Interviewer: The target is the UPF0102 protein E4J89_14925 from Arthrobacter, and the binder is a nanobody. Each chain is numbered straight through from its first residue, without antibody numbering.
Target sequence: MRAKDELGRRGEEMAAAFLAGAGQRVIDRNWRSPDGELDLITVDGASIVVSEVKTRRSTDYGHPFEAITGAKVRRLRSLGHQWLRDHGMAGTTMRVDAVAVLYGQARWPVIEYLKDVG
Starting binder sequence: QVQLVETGGGLVQAGGSLRLSCAASGSTSSIYMMGWFRQAPGKEREFVATIFLAGGPTYYADSVKGRFTISRDNGKNMVYLQMHSLKPEDTAIYYCAAPALGGKIYGIRPDYWGQGTQVTVSS

The two are predicted to dock like this:
């Protein structure tokens, strides 16, 4: 696995563990369709939650959520509805969240989490 | 609301082993991660290791990778740091730490700290 791929993989593992510790149940990961992909899908109460995961090394410039645009959120919502249809859950309440993981360079991992980004 | 208590520090010869424990009490269901930091004389406090409590990954500082192992019990209330192949430069006060859950954005630094336990490695 390339270093860039490993950074993202470890970041997604940390994000999944964080969401589970916060009381959500992880039900799918790295779901792919012809139109795109979703990082994490969880259950939070009655809602299905699509979480976009952004990973940076703690020394990188820029805030991870700068890359989560309105257009990205709309695309994630569309993919989330597709996921719901594919799993026989059309009509289920769904939201899009964002998780940022900053780690590396002998530093404590940092989690930033935004519920309902759009 | 969360209290962290470290035990297991002491004096050990270089090359030896030591196991630190951290007991968490209080509102522990809100803790998603616990870890260890250390502070050597005249140096800044530095990260050592962390573990995500919901069956999650571990992460280590490069200086301890391969020598230290962080683990937890099944109940989420105890975290351990098993230290092997200890060197004099591992001499420090070791602190247990945890961040708090809250709001939509969680803090970037540990919110809870133990009082620390001294580890001294003699040559």
């Amino acid at each position: 696995m390339r270093a860039k791929d490993e950074l993202g993989r470890r970041g997604e593992e940390m994000a999944a563990a964080f969401l589970a510790g916060a009381g959500q149940r992880v039900i799918d990961r790295n779901w792919r369709s012809p139109d795109g992909e979703l990082d994490l899908i969880t259950v939070d109460g009655a809602s299905i939650v699509v979480s976009e995961v952004k990973t940076r090394r703690s020394t990188d410039y820029g805030h991870p959520f700068e890359a989560i645009t309105g257009a990205k959120v709309r695309r994630l919502r569309s993919l989330g509805h597709q996921w719901l249809r594919d799993h026989g859950m059309a009509g289920t309440t769904m939201r899009v969240d964002a998780v940022a993981v900053l780690y590396g360079q002998a530093r404590w991992p940092v989690i930033e989490y935004l519920k309902d980004v759009g | 609301q969360v209290q962290l208590v470290e035990t297991g520090g002491g004096l050990v010869q270089a090359g030896g082993s030591l196991r630190l424990s951290c007991a968490a009490s209080g509102s522990t269901s809100s803790i998603y991660m616990m870890g260890w930091f250390r502070q050597a004389p005249g140096k800044e406090r530095e990260f050592v290791a962390t573990i995500f409590l919901a069956g999650g990954p571990t992460y280590y500082a490069d200086s301890v990778k391969g020598r230290f192992t962080i683990s937890r019990d099944n109940g989420k209330n105890m975290v351990y740091l098993q230290m092997h192949s200890l060197k004099p430069e591992d001499t420090a006060i070791y602190y247990c730490a945890a961040p708090a859950l809250g709001g939509k954005i969680y803090g970037i630094r540990p919110d809870y700290w133990g009082q620390g336990t001294q580890v001294t490695v003699s040559s």
Every structure and every shift in binding we discuss is a computer prediction, and no measurement has confirmed any of them. The first mutant is P110Y. P110 sits in the binder's CDR3 and rests against the target's W108. If P110Y is made, do you call the result a stronger or a weaker predicted binder?

Designer: Weaker, and by a large margin in the prediction. The starting design stays the running best. The model can't settle on a placement for Y110, so there are no new contacts to read. My inference is that tyrosine is too bulky for a spot where a compact proline fits against the tryptophan.

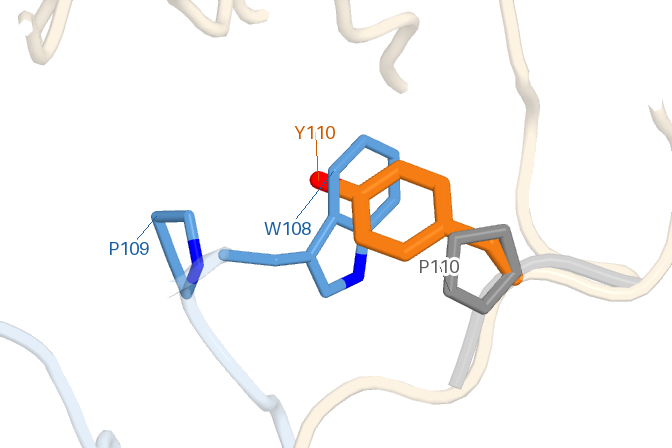
The P110Y change near the target's W108 and P109, with the old side chain in gray, the new one in orange and the target's residues in blue. Here and below, any dashes link polar atoms that lie close in one sampled model; the description keeps to bonds found in a majority of the models.

Interviewer: Next is G55L, in CDR2. G55 has no side chain and makes no lasting contact with the target. I'm deciding whether to order this mutant. Is it predicted to bind better or worse than the running best?

Designer: Better; predicted binding improves plainly, so G55L is carried forward. L55 now lies against the target's A16, A17 and A20, on a helix. The likely reason is simple: a greasy side chain covers a greasy, small-residue patch that glycine leaves bare.

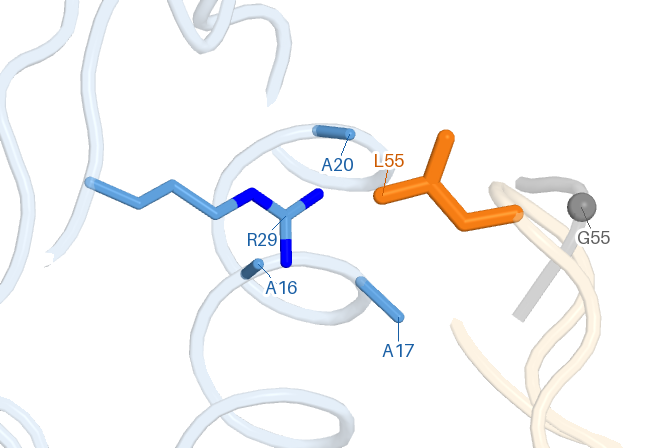
The G55L change beside the target's A16, A17, A20 and R29.

Interviewer: Now M33L, in CDR1. In the running best, M33 touches the target's W108 and P109. True or false: with M33L, the binder is no longer predicted to bind as well as the running best?

Designer: True, and the predicted drop is large. The running best keeps M33. L33 still meets the target's W108 but loses P109. Both side chains are hydrophobic, so greasiness alone doesn't separate them. I'd infer that methionine's longer chain matters, because it reaches both residues.

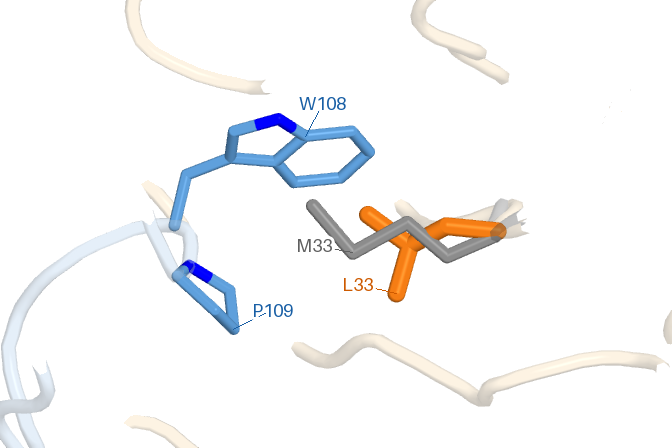
The M33L change beside the target's W108 and P109.

Interviewer: Back to position 110, this time with P110S. The proline is still resting on the target's W108. Do you classify this mutant as affinity-enhancing, affinity-reducing or neutral, going by the prediction?

Designer: Affinity-reducing, and strongly so in the model. P110 stays. S110 has no lasting contact with the target. Serine is small and polar, so it probably can't replace the greasy surface that proline offers the tryptophan. Taken with P110Y, neither a larger side chain nor a smaller polar one is predicted to work here.

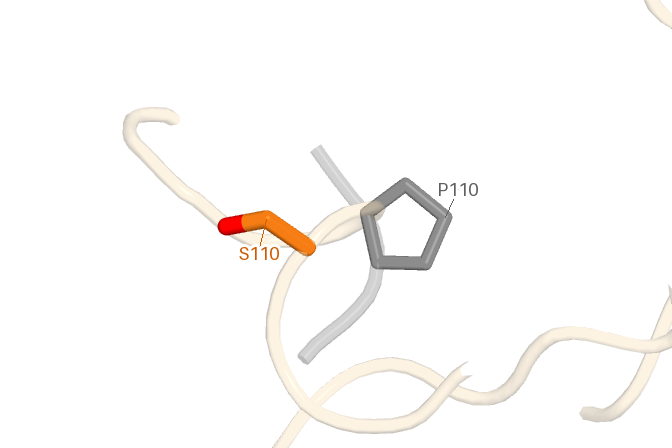
The P110S change, with no target residue close enough to be drawn.

Interviewer: T50G is next. T50 is in CDR2 and leans on the target's W108 and P109. What's your verdict on the predicted binding: tighter, looser or the same?

Designer: Looser. The predicted loss is plain, though not among the largest, and T50 is retained. G50 makes no steady contact with the target. Glycine has no side chain, so the most likely cause is the lost contact with W108 and P109.

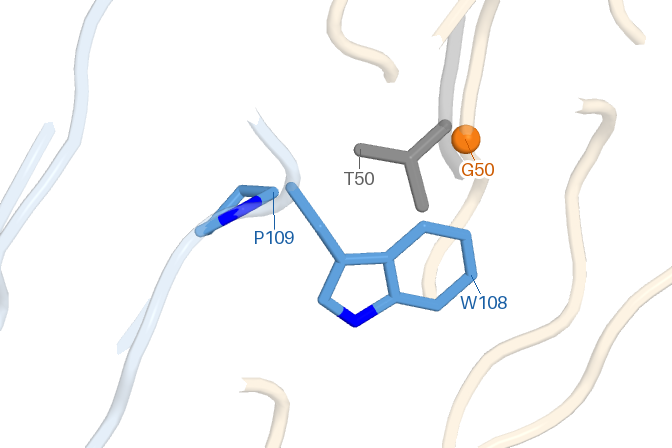
The T50G change beside the target's W108 and P109.

Interviewer: Let's go to G107W, in CDR3. G107 only grazes the target's V110. If tryptophan goes in there, is the predicted binder stronger or weaker?

Designer: Weaker, again by a large predicted margin, so G107 stays. The model gives no trustworthy placement for W107, which means I can't name replacement contacts. I'd infer a problem of size, since the largest side chain is replacing none at all.

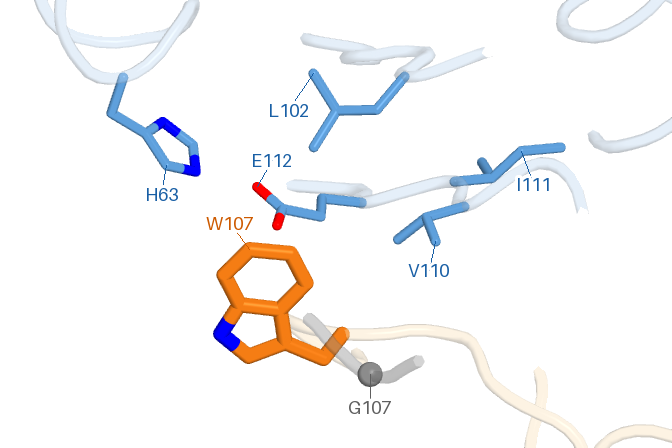
The G107W change near the target's H63, L102, V110, I111 and E112.

Interviewer: Now F52E, in CDR2. F52 contacts the target's M14, A17, P109 and I111. If I'm choosing whether to order this mutant, does the model expect it to bind better or worse than the running best?

Designer: Worse; predicted binding falls sharply, and F52 is kept. E52 has no reliable predicted position. The four residues around F52 are all hydrophobic, so a negative charge is probably a poor match for them.

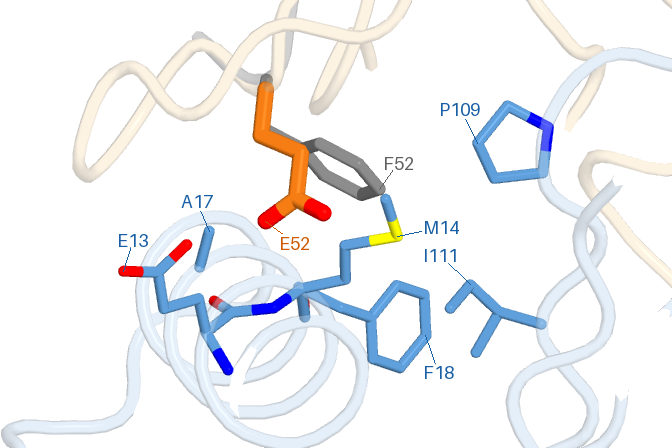
The F52E change near the target's E13, M14, A17, F18, P109 and I111.

Interviewer: F52L keeps that position hydrophobic. The phenylalanine it replaces has the same four neighbours: M14, A17, P109 and I111 of the target. True or false: this mutant is predicted to fall short of the running best?

Designer: True, and it falls far short in the prediction. F52 remains. The model doesn't place L52 with any confidence either. Leucine is greasy but smaller than phenylalanine and has no aromatic ring, so hydrophobicity alone doesn't seem to be enough here.

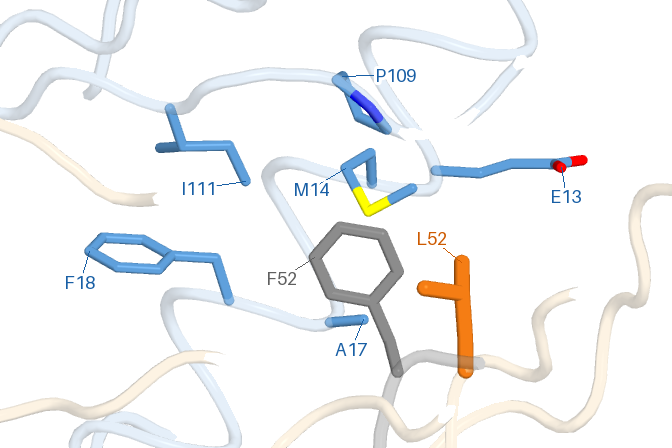
The F52L change near the target's E13, M14, A17, F18, P109 and I111.

Interviewer: Position 107 again, now with G107Y. The glycine is still just brushing the target's V110. Affinity-enhancing, affinity-reducing or neutral, by prediction?

Designer: Affinity-reducing, with a large predicted effect. The running best keeps its glycine. As with tryptophan, the new side chain has no dependable placement. Bulk is the likeliest shared problem, though without a clear pose that stays an inference.

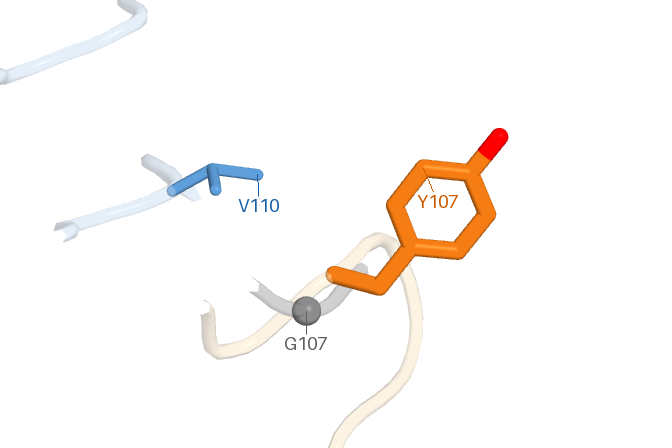
The G107Y change near the target's V110.

Interviewer: Y59R is in CDR2. Y59 touches the target's M14, Y103 and G104, and its side chain hydrogen-bonds to the backbone of Q105. Is the predicted binding tighter, looser or the same?

Designer: Much looser in the prediction, so Y59 stays. The model offers no confident arrangement for R59. Arginine can still form hydrogen bonds, but it has no aromatic ring and it carries a charge. Losing the ring that lies against M14 and Y103 is a plausible cause.

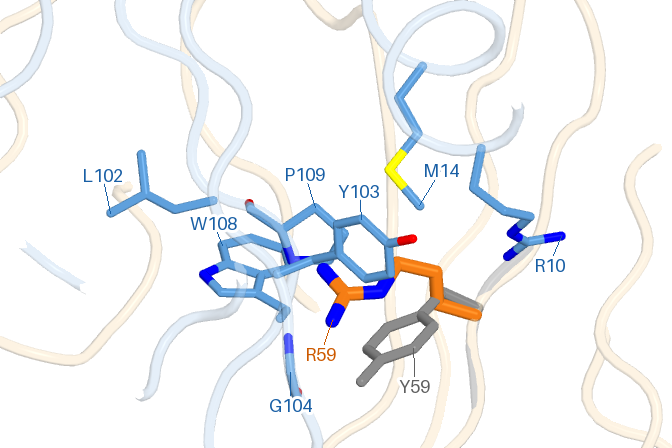
The Y59R change near the target's R10, M14, L102, Y103, G104, W108 and P109.

Interviewer: Next, R109E in CDR3. R109 makes only glancing contact with the target's W108. If this change is made, do you call the predicted binder stronger or weaker?

Designer: Stronger, by a plain predicted step. R109E joins G55L in the running best. Yet E109 has no lasting contact with the target, so the contacts don't explain the gain. The change does turn a positive charge into a negative one, and longer-range charge effects could contribute, but that is only a possibility.

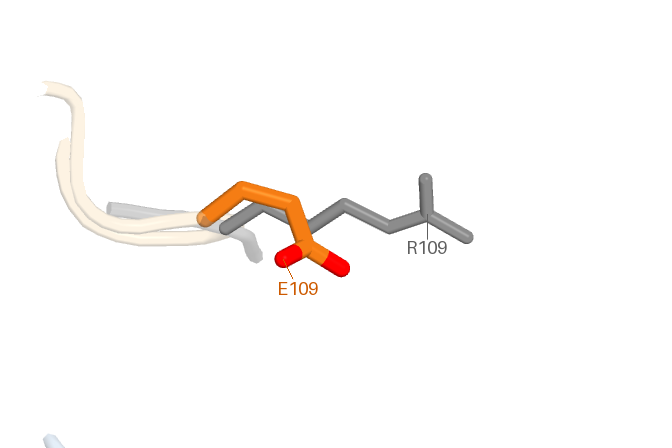
The R109E change, with no target residue close enough to be drawn.

Interviewer: M33L comes up again, now on the background with E109. M33 still touches the target's W108 and P109. I'm weighing an order for this version. Is it predicted to be better or worse than the running best?

Designer: Worse, with another large predicted drop. M33 stays. The pattern repeats: L33 holds on to W108 and loses P109. Seeing the same result on two backgrounds fits the idea that methionine's reach counts here, though both results are predictions.

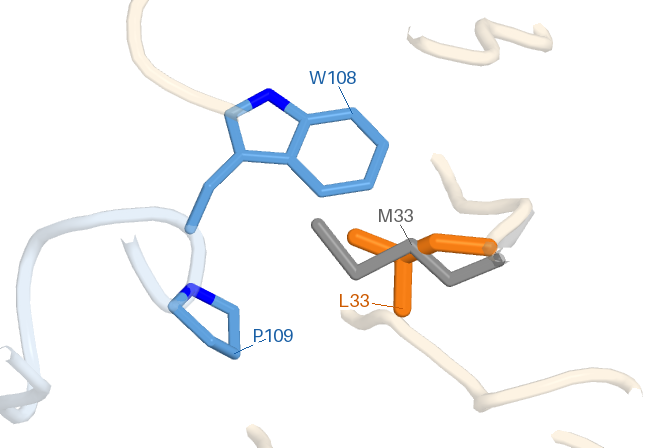
The M33L change on the newer background, beside the target's W108 and P109.

Interviewer: A97V is a small change at the start of CDR3. A97 just reaches the target's W108. True or false: with valine there, the binder is predicted to do less well than the running best?

Designer: True; it is predicted to bind less well, by a plain margin rather than a large one. A97 is kept. V97 actually makes fuller contact with W108, so the contact list doesn't account for the loss. Crowding from the larger side chain is possible, but the model doesn't show it directly.

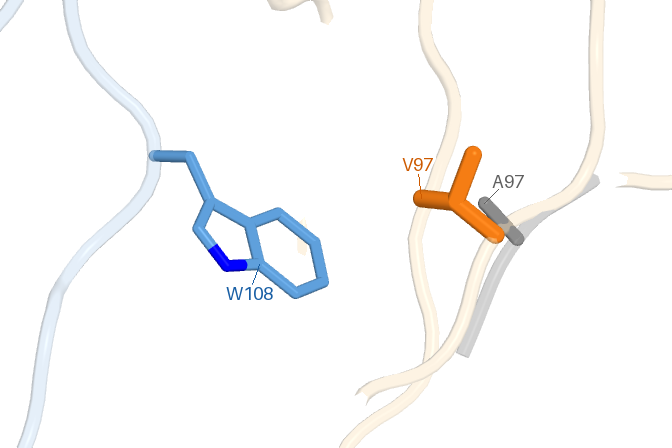
The A97V change beside the target's W108.

Interviewer: G107Y also returns on the newer background. Here G107 has a backbone hydrogen bond to the target's W108. How do you classify this mutant from the prediction: affinity-enhancing, affinity-reducing or neutral?

Designer: Affinity-reducing, and strongly so in the model, so the glycine stays. This time there are contacts to read. Y107 hydrogen-bonds through its side chain to the backbone of the target's S58 and lies against L102, while the binder's Y32 gains I111. In exchange, the bond from position 107 to W108 goes, F52 loses P109, and Y59 loses both its packing and its hydrogen bond at G104. The likely reading is that fitting in the bulky tyrosine costs more than its new contacts repay.

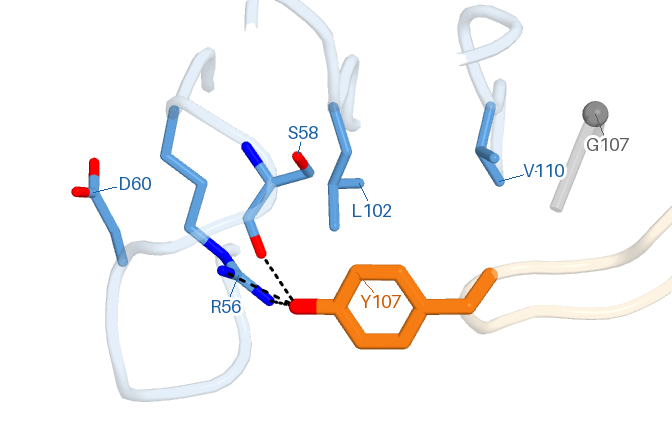
The G107Y change on the newer background, near the target's R56, S58, D60, L102 and V110.

Interviewer: Y32P is in CDR1, where Y32 lies against the target's F18. Tighter, looser or the same predicted binding?

Designer: Looser, by a large predicted margin. Y32 is retained. P32 scarcely meets F18, and the binder's F52 also loses its contact with P109. Proline has no aromatic ring to set against the phenylalanine, which probably explains part of the loss.

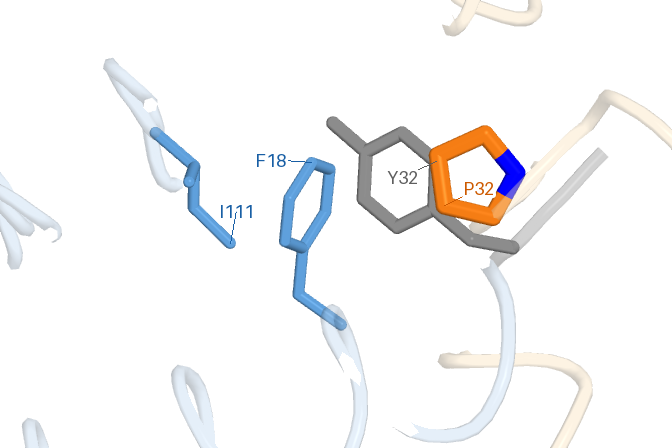
The Y32P change near the target's F18 and I111.

Interviewer: F52Y keeps the aromatic ring. In the current running best, F52 touches the target's M14, A17 and P109. Do you expect the model to call this mutant a stronger or a weaker binder?

Designer: Weaker, and far weaker in the prediction, so F52 stays. Y52 has no confident placement. Tyrosine differs from phenylalanine only by a hydroxyl group, so the likely trouble is a polar group in hydrophobic surroundings.

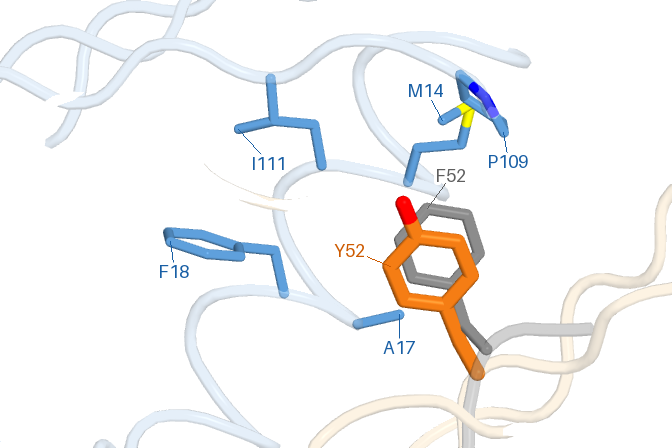
The F52Y change near the target's M14, A17, F18, P109 and I111.

Interviewer: P57V is in CDR2. P57 contacts the target's E13 and A17. If I'm deciding on an order, is this mutant predicted to bind better or worse than the running best?

Designer: Better; predicted binding improves plainly, and P57V is carried forward. V57 touches the same two residues, E13 and A17. The one listed gain is elsewhere, where the binder's Y32 now also reaches the target's G21. That may help, but the contacts explain little of the improvement.

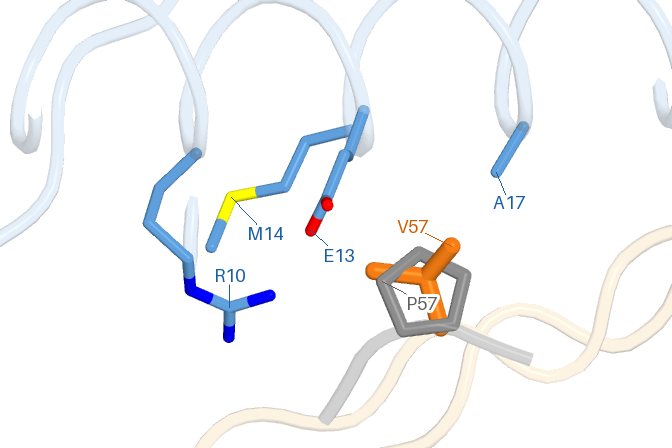
The P57V change beside the target's R10, E13, M14 and A17.

Interviewer: Where does that leave the design?

Designer: The overall best is the last running best, which carries G55L/R109E/P57V. It is predicted to bind far better than the starting design, and its modelled interface is confident.
Final binder sequence: QVQLVETGGGLVQAGGSLRLSCAASGSTSSIYMMGWFRQAPGKEREFVATIFLALGVTYYADSVKGRFTISRDNGKNMVYLQMHSLKPEDTAIYYCAAPALGGKIYGIEPDYWGQGTQVTVSS

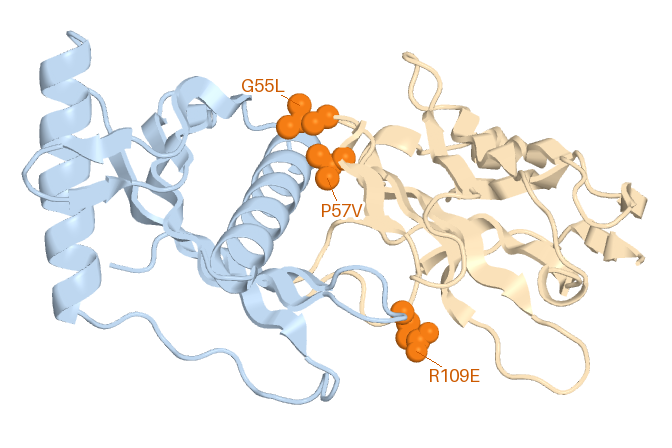
The whole final complex, with the target in pale blue, the binder in pale orange and the side chains that differ from the start as orange spheres.

Interviewer: So what does this target want from a binder?

Designer: The predictions favor a largely hydrophobic surface built around the target's W108. In the final model, the binder's M33, F37, F47, T50, P99 and P110 all touch that tryptophan. Keep methionine at 33, since leucine is predicted to be far weaker on both backgrounds. Keep proline at 110, where tyrosine and serine both fail in the model, and threonine at 50 rather than glycine. A97 is best left small, though the reason is unclear.

Interviewer: And on the helical side?

Designer: Position 52 wants phenylalanine itself. The charged, the smaller greasy and the hydroxylated replacements are all predicted to be far weaker. Y59 should stay aromatic and able to hydrogen-bond, and Y32 should keep its ring against F18. At 55, leucine suits the alanines A16, A17 and A20. At 57, valine is favored over proline, for reasons the contacts only hint at.

Interviewer: What about the rest of CDR3?

Designer: Keep glycine at 107. Its backbone bonds to W108, and bulky aromatics there are predicted to cost a great deal. K104 and Y106 also form backbone hydrogen bonds, to the target's Y113 and I111, but neither position has been varied, so their importance is untested. At 109 the predictions favor glutamate over arginine, without a contact that explains why. In short, fill bare greasy patches, and avoid putting charge, extra polarity or bulk where a close hydrophobic fit already exists.